# Shaping a nanobody against a plasmid stabilization protein

The target is a bacterial plasmid stabilization system protein.

Target sequence: MRLSFTNRFVKAYKKLPRQIREATDKQLGLLLSDPNHPSLNMKKMQGVPDIWEARVTKSYRFTFQIDDEVYTLRNIGPHDILEKP

Starting nanobody, numbered sequentially along its chain: EVQLVESGGGVVQPGRSLRLSCAASGFFLILRSMHWVRQAPGKGLEWIGNIVDDGSTAYNPSLKSLVTISRDDSTNTLYLQMNSLRAEDTAIYYCARDEDPDNPSSDGEYDYWGKGTLVTVSS

The predicted pose of the binder on its target:
């Protein structure tokens, strides 16, 4: 598996607080090495086709798509980003 | 944990080319701005250039014809290609991560450094 970074994800990542960027780096590493790790709390989202969410911290989430061997990262931010995944 | 590990240094004859590598772990290079910096014996740090998230590069004007910075996102590895090496290119070469993901600067603060790799240009 590998990561593909959308421009939307990169722009959102750059605006995160430093501590959340560090936590995001760890969680992206887990997504690649151990996608079943409980801290990811990975879920397929309802109401949108083929979009997944995962946890960064209590308050922060990221969204992605899975195609073949690629995770395409879509958005990162506070929990309310799930309204526009 | 964030680590940067330079490699590819060594003794090389004048006029030759050399490619240095910087393996990054604990973060993804495509999300950050990365720099190459060198320190010749008895001298201060000299900025070589950078690469930002979209792959755009900027170089020290005195070196721009001699160096190329690139990145392989699949291996999370940063490269410095150096051509037509001269004795004055003898230095310890470092890769460094800009502290600021939005506003990289040649005089910016770097939050992580590699230990460096020594390049000696000698006949």
């Amino acid at each position: 598996m590998r990561l593909s970074f959308t421009n939307r994800f990169v722009k959102a990542y750059k605006k995160l607080p430093r501590q959340i960027r560090e936590a995001t780096d760890k969680q992206l590493g887990l997504l690649l090495s151990d996608p079943n790790h409980p801290s990811l709390n990975m879920k397929k989202m309802q109401g949108v086709p083929d979009i997944w969410e995962a946890r960064v911290t209590k308050s922060y989430r990221f969204t992605f798509q899975i195609d073949d061997e690629v995770y395409t990262l879509r958005n990162i931010g506070p929990h309310d980003i799930l309204e526009k995944p | 944990e964030v680590q940067l590990v330079e490699s590819g240094g060594g003794v090389v004859q004048p006029g030759r080319s050399l490619r240095l590598s910087c393996a990054a772990s604990g973060f993804f290079l495509i999300l950050r701005s990365m720099h190459w910096v060198r320190q010749a014996p008895g001298k201060g740090l000299e900025w070589i250039g950078n690469i930002v998230d979209d792959g755009s590069t900027a170089y020290n004007p005195s070196l721009k014809s001699l160096v190329t910075i690139s990145r392989d996102d699949s291996t999370n590895t940063l490269y410095l290609q150096m051509n037509s090496l001269r004795a004055e290119d003898t230095a310890i070469y470092y890769c460094a991560r800009d502290e600021d993901p939005d506003n990289p600067s040649s005089d910016g603060e770097y939050d992580y450094w590699g230990k460096g790799t020594l390049v000696t240009v000698s006949s």

None of these binders has been made or tested, so all structures and outcomes are predictions.

## CDR1 and CDR3

What happens when the nanobody takes L31M and D102Y together? In CDR1, L31 rests against target F5, F9, V10 and Y13, while D102 in CDR3 forms a salt bridge with target K14.

The pair is predicted to be damaging, so the starting design remains the current lead. Methionine keeps leucine's partners, but tyrosine leaves target K14 for K15. The bulky ring may fit poorly, though this step cannot separate the two replacements.

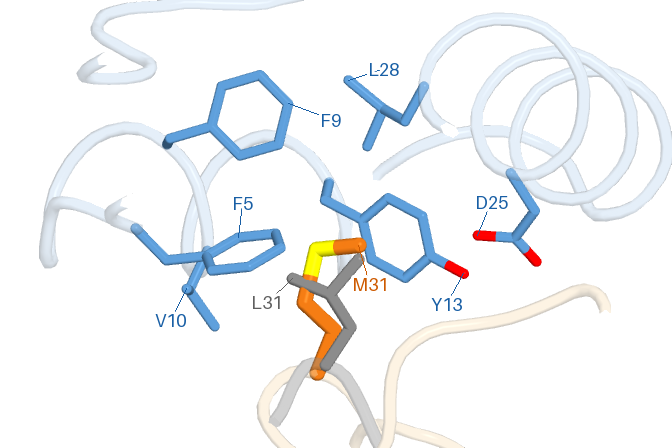
L31M beside target F5, F9, V10 and Y13, with the old side chain gray, the new one orange and target residues blue. In every panel, a dashed line is a polar contact in that particular model; the text goes by what most predictions agree on, which may be fewer bonds.

What about G26R with E109I? Binder G26 in CDR1 only grazes target D25, and E109 in CDR3 has no lasting contact.

This step is predicted to be advantageous, and both replacements enter the current lead. Neither gains a contact, so the reason is unclear. A more positive binder might suit the acidic D25, but that is conjecture.

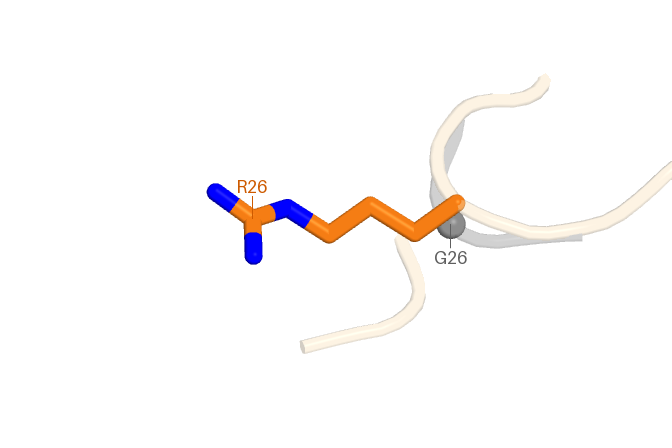
G26R, with no target residue near enough to draw.

Binder D102 lies against target K14 and pairs with its charge. How does the neutral amide of D102N fare?

The prediction is advantageous, and N102 is carried forward. Asparagine still leans on K14 and trades the salt bridge for a hydrogen bond to its backbone. A small neutral group may suit this spot because it sheds water more cheaply than a carboxylate.

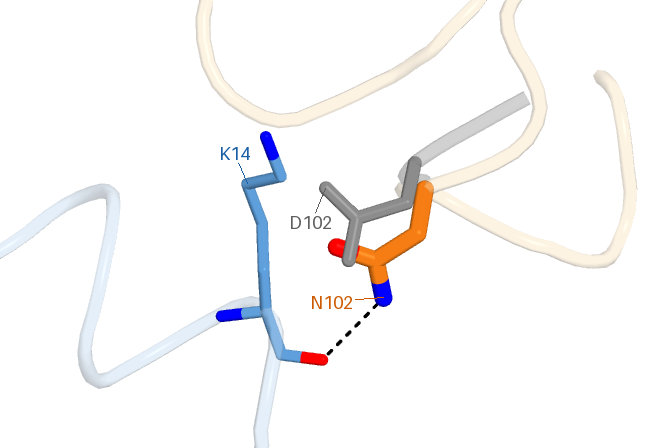
D102N next to target K14.

What if L31V is paired with P101W? Binder L31 sits among target F5, F9, V10 and Y13, and P101 in CDR3 presses on target K14 and R21.

Together they are predicted to be severely damaging, and no reliable binding arrangement emerges. Valine may be too short, tryptophan too large, or both.

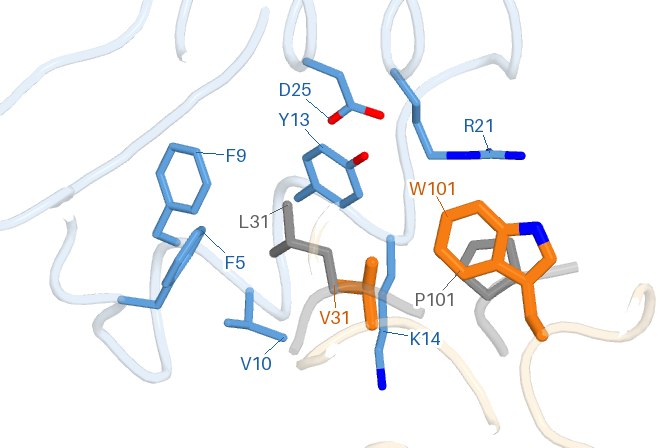
L31V and P101W with target F5, F9, V10, Y13, K14 and R21.

## Around target K14 and the hydrophobic patch

How does the lead respond to D53S with P101D? In CDR2, D53 touches target V10 and forms a salt bridge with K14, which binder P101 also contacts along with R21.

Heavy damage is predicted, and the pair is dropped. S53 hydrogen-bonds to target K14, while binder D101 and E99 gain salt bridges to target R21 and R18, respectively. However, binder L31 loses target F9, and N102 swaps its bond to the K14 backbone for another to that residue. The new charge pairs seem not to repay a shift in packing.

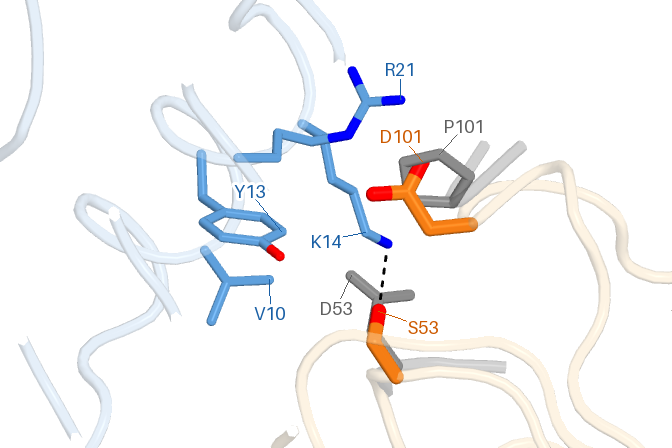
P101D and D53S among target V10, Y13, K14 and R21.

Binder F28 in CDR1 nestles against target L3, F5, L28 and L32. What does F28M do there?

It is predicted to be highly damaging, leaving the nanobody without a convincing placement. Methionine is hydrophobic, but its flexible chain probably cannot replace a broad, rigid ring.

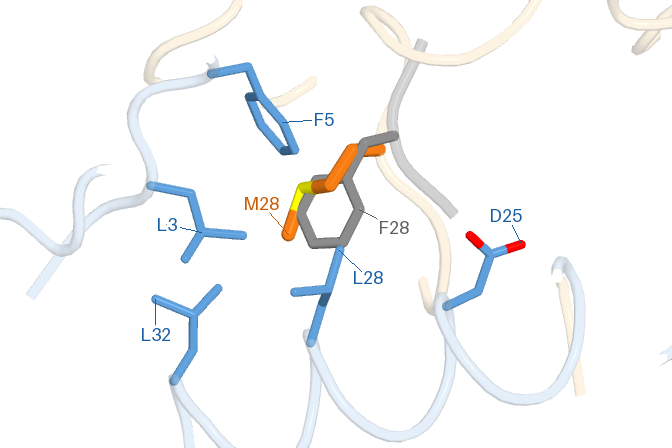
F28M facing target L3, F5, L28 and L32.

And F28I, which offers a branched side chain to the ring's same partners?

Here too the predicted damage is large, and the bound position is uncertain. Hydrophobicity alone appears insufficient where the target's strand meets its helix.

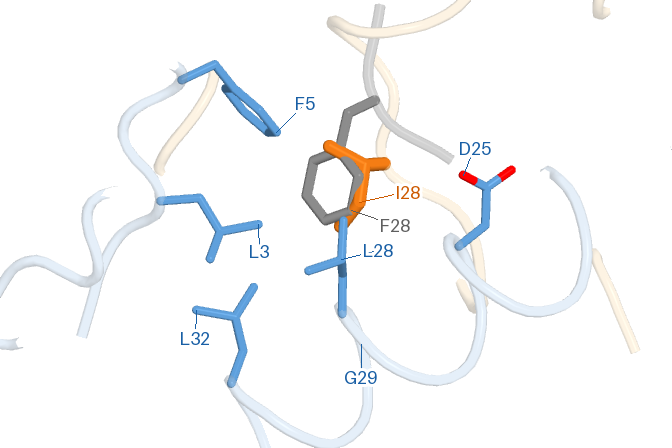
F28I near target L3, F5, L28 and L32.

What does D53S do alone, removing the binder acid that touches target V10 and pairs with K14?

This replacement is predicted to be advantageous and joins the current lead. Serine hydrogen-bonds to K14, perhaps at a lower cost in lost hydration. The earlier damage from D53S with P101D therefore points to the replacement of proline.

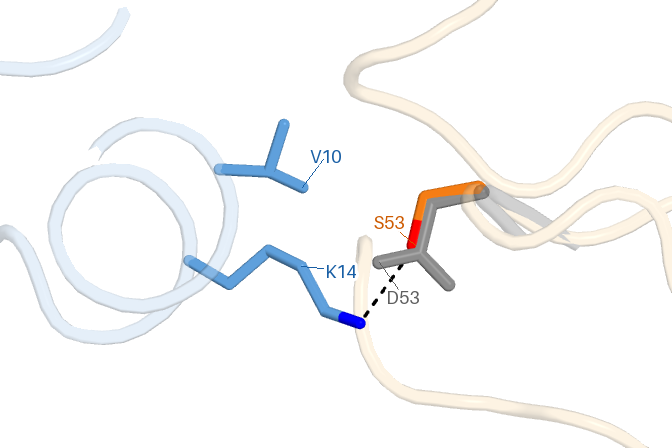
D53S beside target V10 and K14.

What follows from F28A, which trims the binder ring lying on target L3, F5, L28 and L32 to a methyl group?

The step is predicted to be very damaging. Alanine reaches only target F5, presumably leaving much of the patch uncovered.

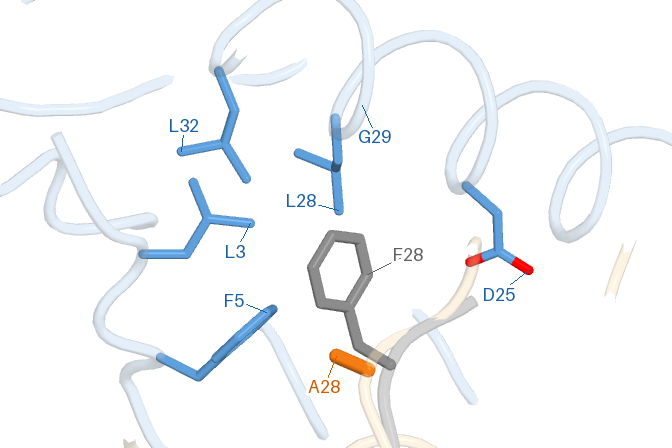
F28A with target L3, F5, L28 and L32.

Binder N102 rests on target K14 and bonds to its backbone. How does N102S compare?

Serine is predicted to be tolerated, with no clear gain, so the current lead keeps N102. S102 hardly reaches K14, which suggests that the backbone bond is dispensable and that asparagine's advantage comes more from removing aspartate's charge.

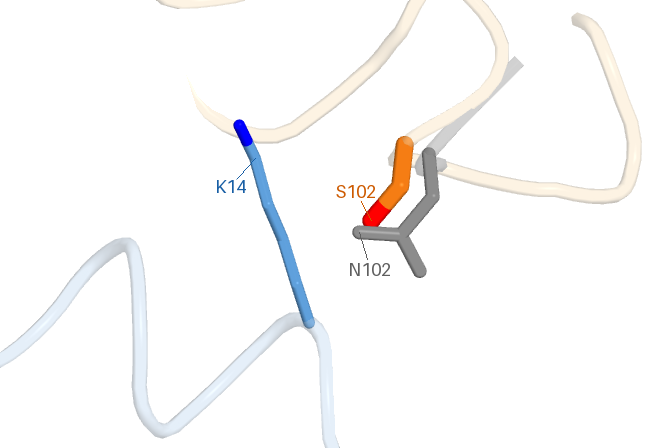
N102S alongside target K14.

What if F28V and L31M arrive together? The old binder residues share target F5, with F28 also covering L3, L28 and L32, and L31 covering F9, V10 and Y13.

Severe damage is predicted, with no dependable model of the complex. Given the other replacements at binder position 28, losing the ring is the likelier cause, although valine is not isolated here.

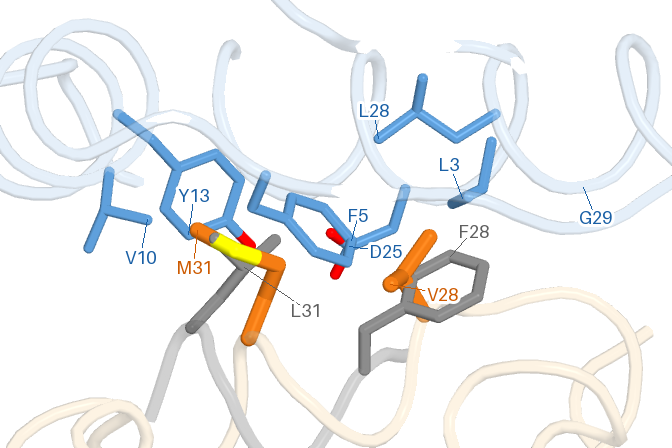
L31M and F28V against target L3, F5, V10, Y13 and L28.

## The CDR3 proline and the CDR1 side chains

How about F27R with P101Y? Binder F27 merely brushes target D25, whereas P101 lies against target K14 and R21.

The combination is predicted to be strongly damaging. The nanobody cannot be placed with confidence, so contacts cannot apportion the blame.

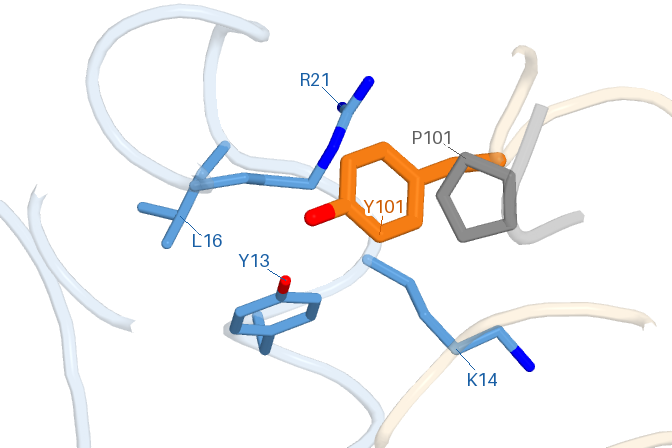
P101Y, with the variant laid onto the earlier design's pose, near target Y13, K14, L16 and R21.

What, then, does P101Y do by itself at proline's contact with target K14 and R21?

Even alone, it is predicted to be severely damaging. Tyrosine meets target Y13 and R21, and binder R32 moves away from the like-charged R21. Yet, as in the P101D step, binder L31 loses target F9, and N102 exchanges its backbone bond for another to K14. Proline's compact ring may hold CDR3 in a shape that seats the whole interface.

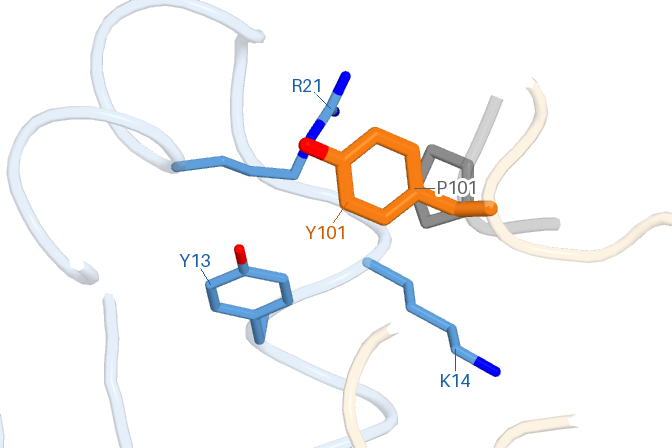
P101Y beside target Y13, K14 and R21.

Binder L31 occupies the space among target F5, F9, V10 and Y13. How does L31W suit these largely aromatic neighbors?

The predicted effect is very damaging, and no trustworthy pose remains. Tryptophan's double ring probably exceeds the room available.

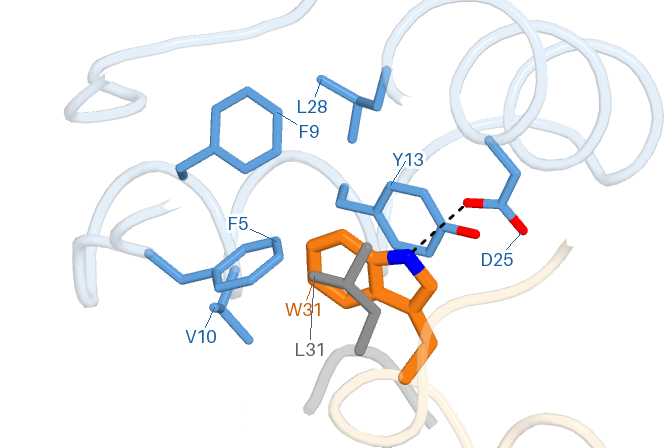
L31W among target F5, F9, V10 and Y13.

## The CDR2 periphery and the CDR1 face

What comes of A58N, at a CDR2 position with no persistent target contact?

It is predicted to be tolerated, and the current lead retains alanine. Asparagine makes no lasting contact either, which likely explains the indifference.

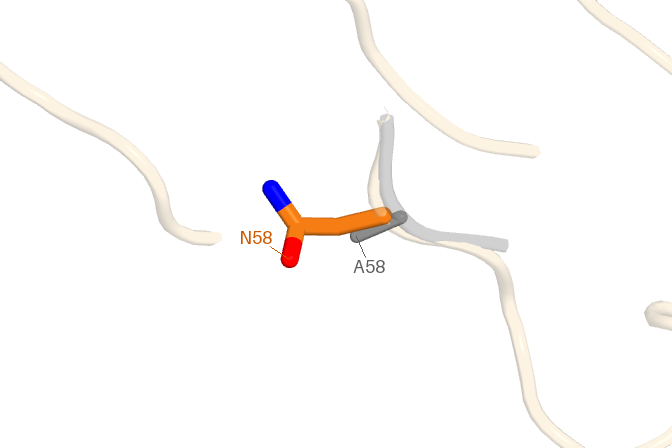
A58N, with no target residue within drawing distance.

How does L31M fare alone, in leucine's place against target F5, F9, V10 and Y13?

Methionine is predicted to be tolerated without improving the lead, so leucine stays. It keeps the same partners, probably because it is similar in size and flexible enough to adapt. This makes D102Y the likelier culprit in the first step, although the background differs.

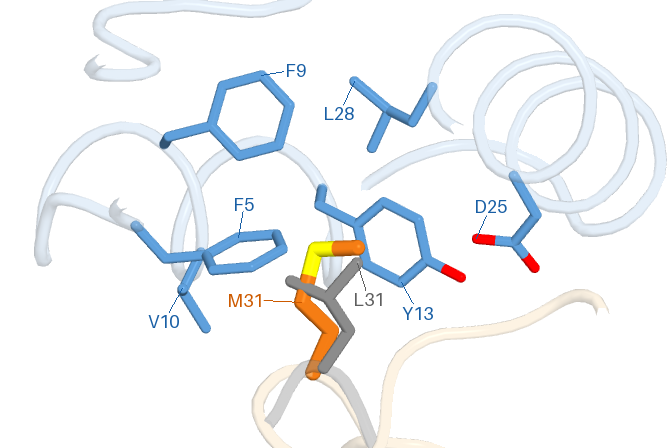
L31M facing target F5, F9, V10 and Y13.

Binder F27 makes only glancing contact with target D25. What does F27S change?

It is predicted to be highly damaging, and the binding arrangement becomes uncertain. The contacts do not explain this. The ring may support CDR1 from within, positioning its neighbor F28.

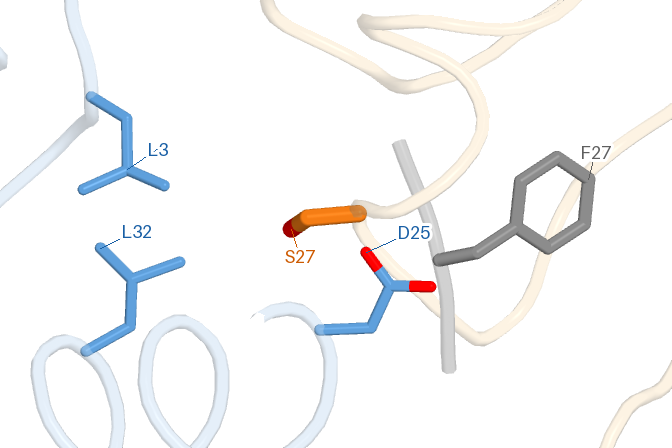
F27S, with the variant laid onto the earlier design's pose, near target L3, D25 and L32.

What about L31I, which puts an isomer of leucine into the binder's contact with target F5, F9, V10 and Y13?

The predicted damage is large. Isoleucine keeps F5, V10 and Y13 but misses F9. Branching next to the backbone probably keeps it from filling the site as leucine and methionine do.

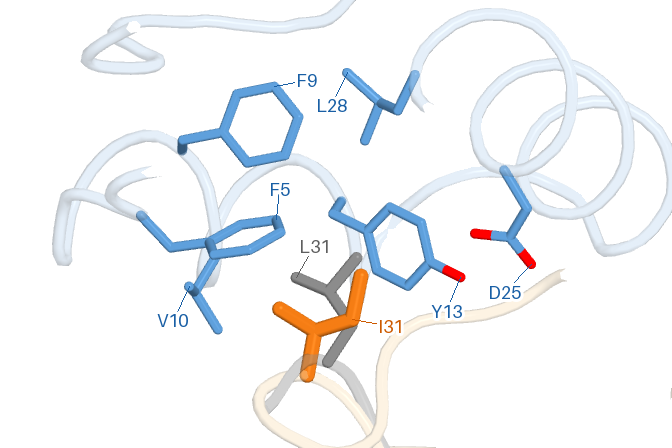
L31I with target F5, F9, V10 and Y13.

## The whole interface

The best design of the series carries G26R, D53S, D102N and E109I, a combination predicted to be strongly advantageous over the start.

Its sequence: EVQLVESGGGVVQPGRSLRLSCAASRFFLILRSMHWVRQAPGKGLEWIGNIVSDGSTAYNPSLKSLVTISRDDSTNTLYLQMNSLRAEDTAIYYCARDEDPNNPSSDGIYDYWGKGTLVTVSS

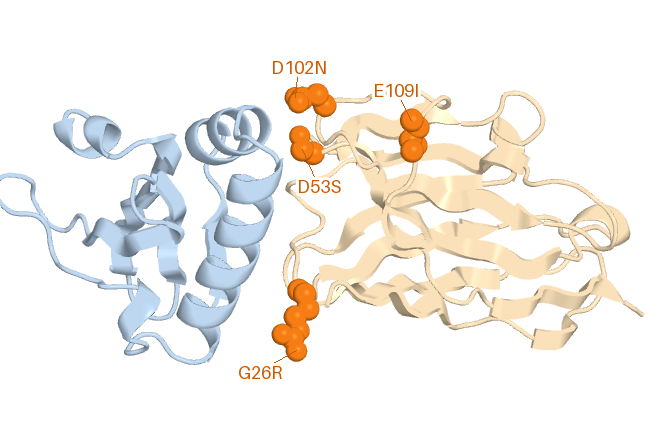
The final complex, with the target pale blue, the binder pale orange and side chains that differ from the start as orange spheres.

What does this target want from a binder? The predictions favor a precisely shaped hydrophobic CDR1. Phenylalanine at 28 covers target L3, F5, L28 and L32, and leucine or methionine at 31 reaches target F5, F9, V10 and Y13. Binder F27 is worth keeping despite its scant contact.

Around target K14, they favor proline at binder position 101 and small, neutral, polar side chains nearby: serine at 53, and asparagine or serine at 102. Binder E99 and D111 pair with target R18, though neither is varied here, and G26R and E109I are supported only as a pair.

The predictions argue against smaller or aliphatic residues at binder position 28, bulky or beta-branched ones at 31, replacing P101, and keeping acids at 53 and 102 merely because they can form salt bridges.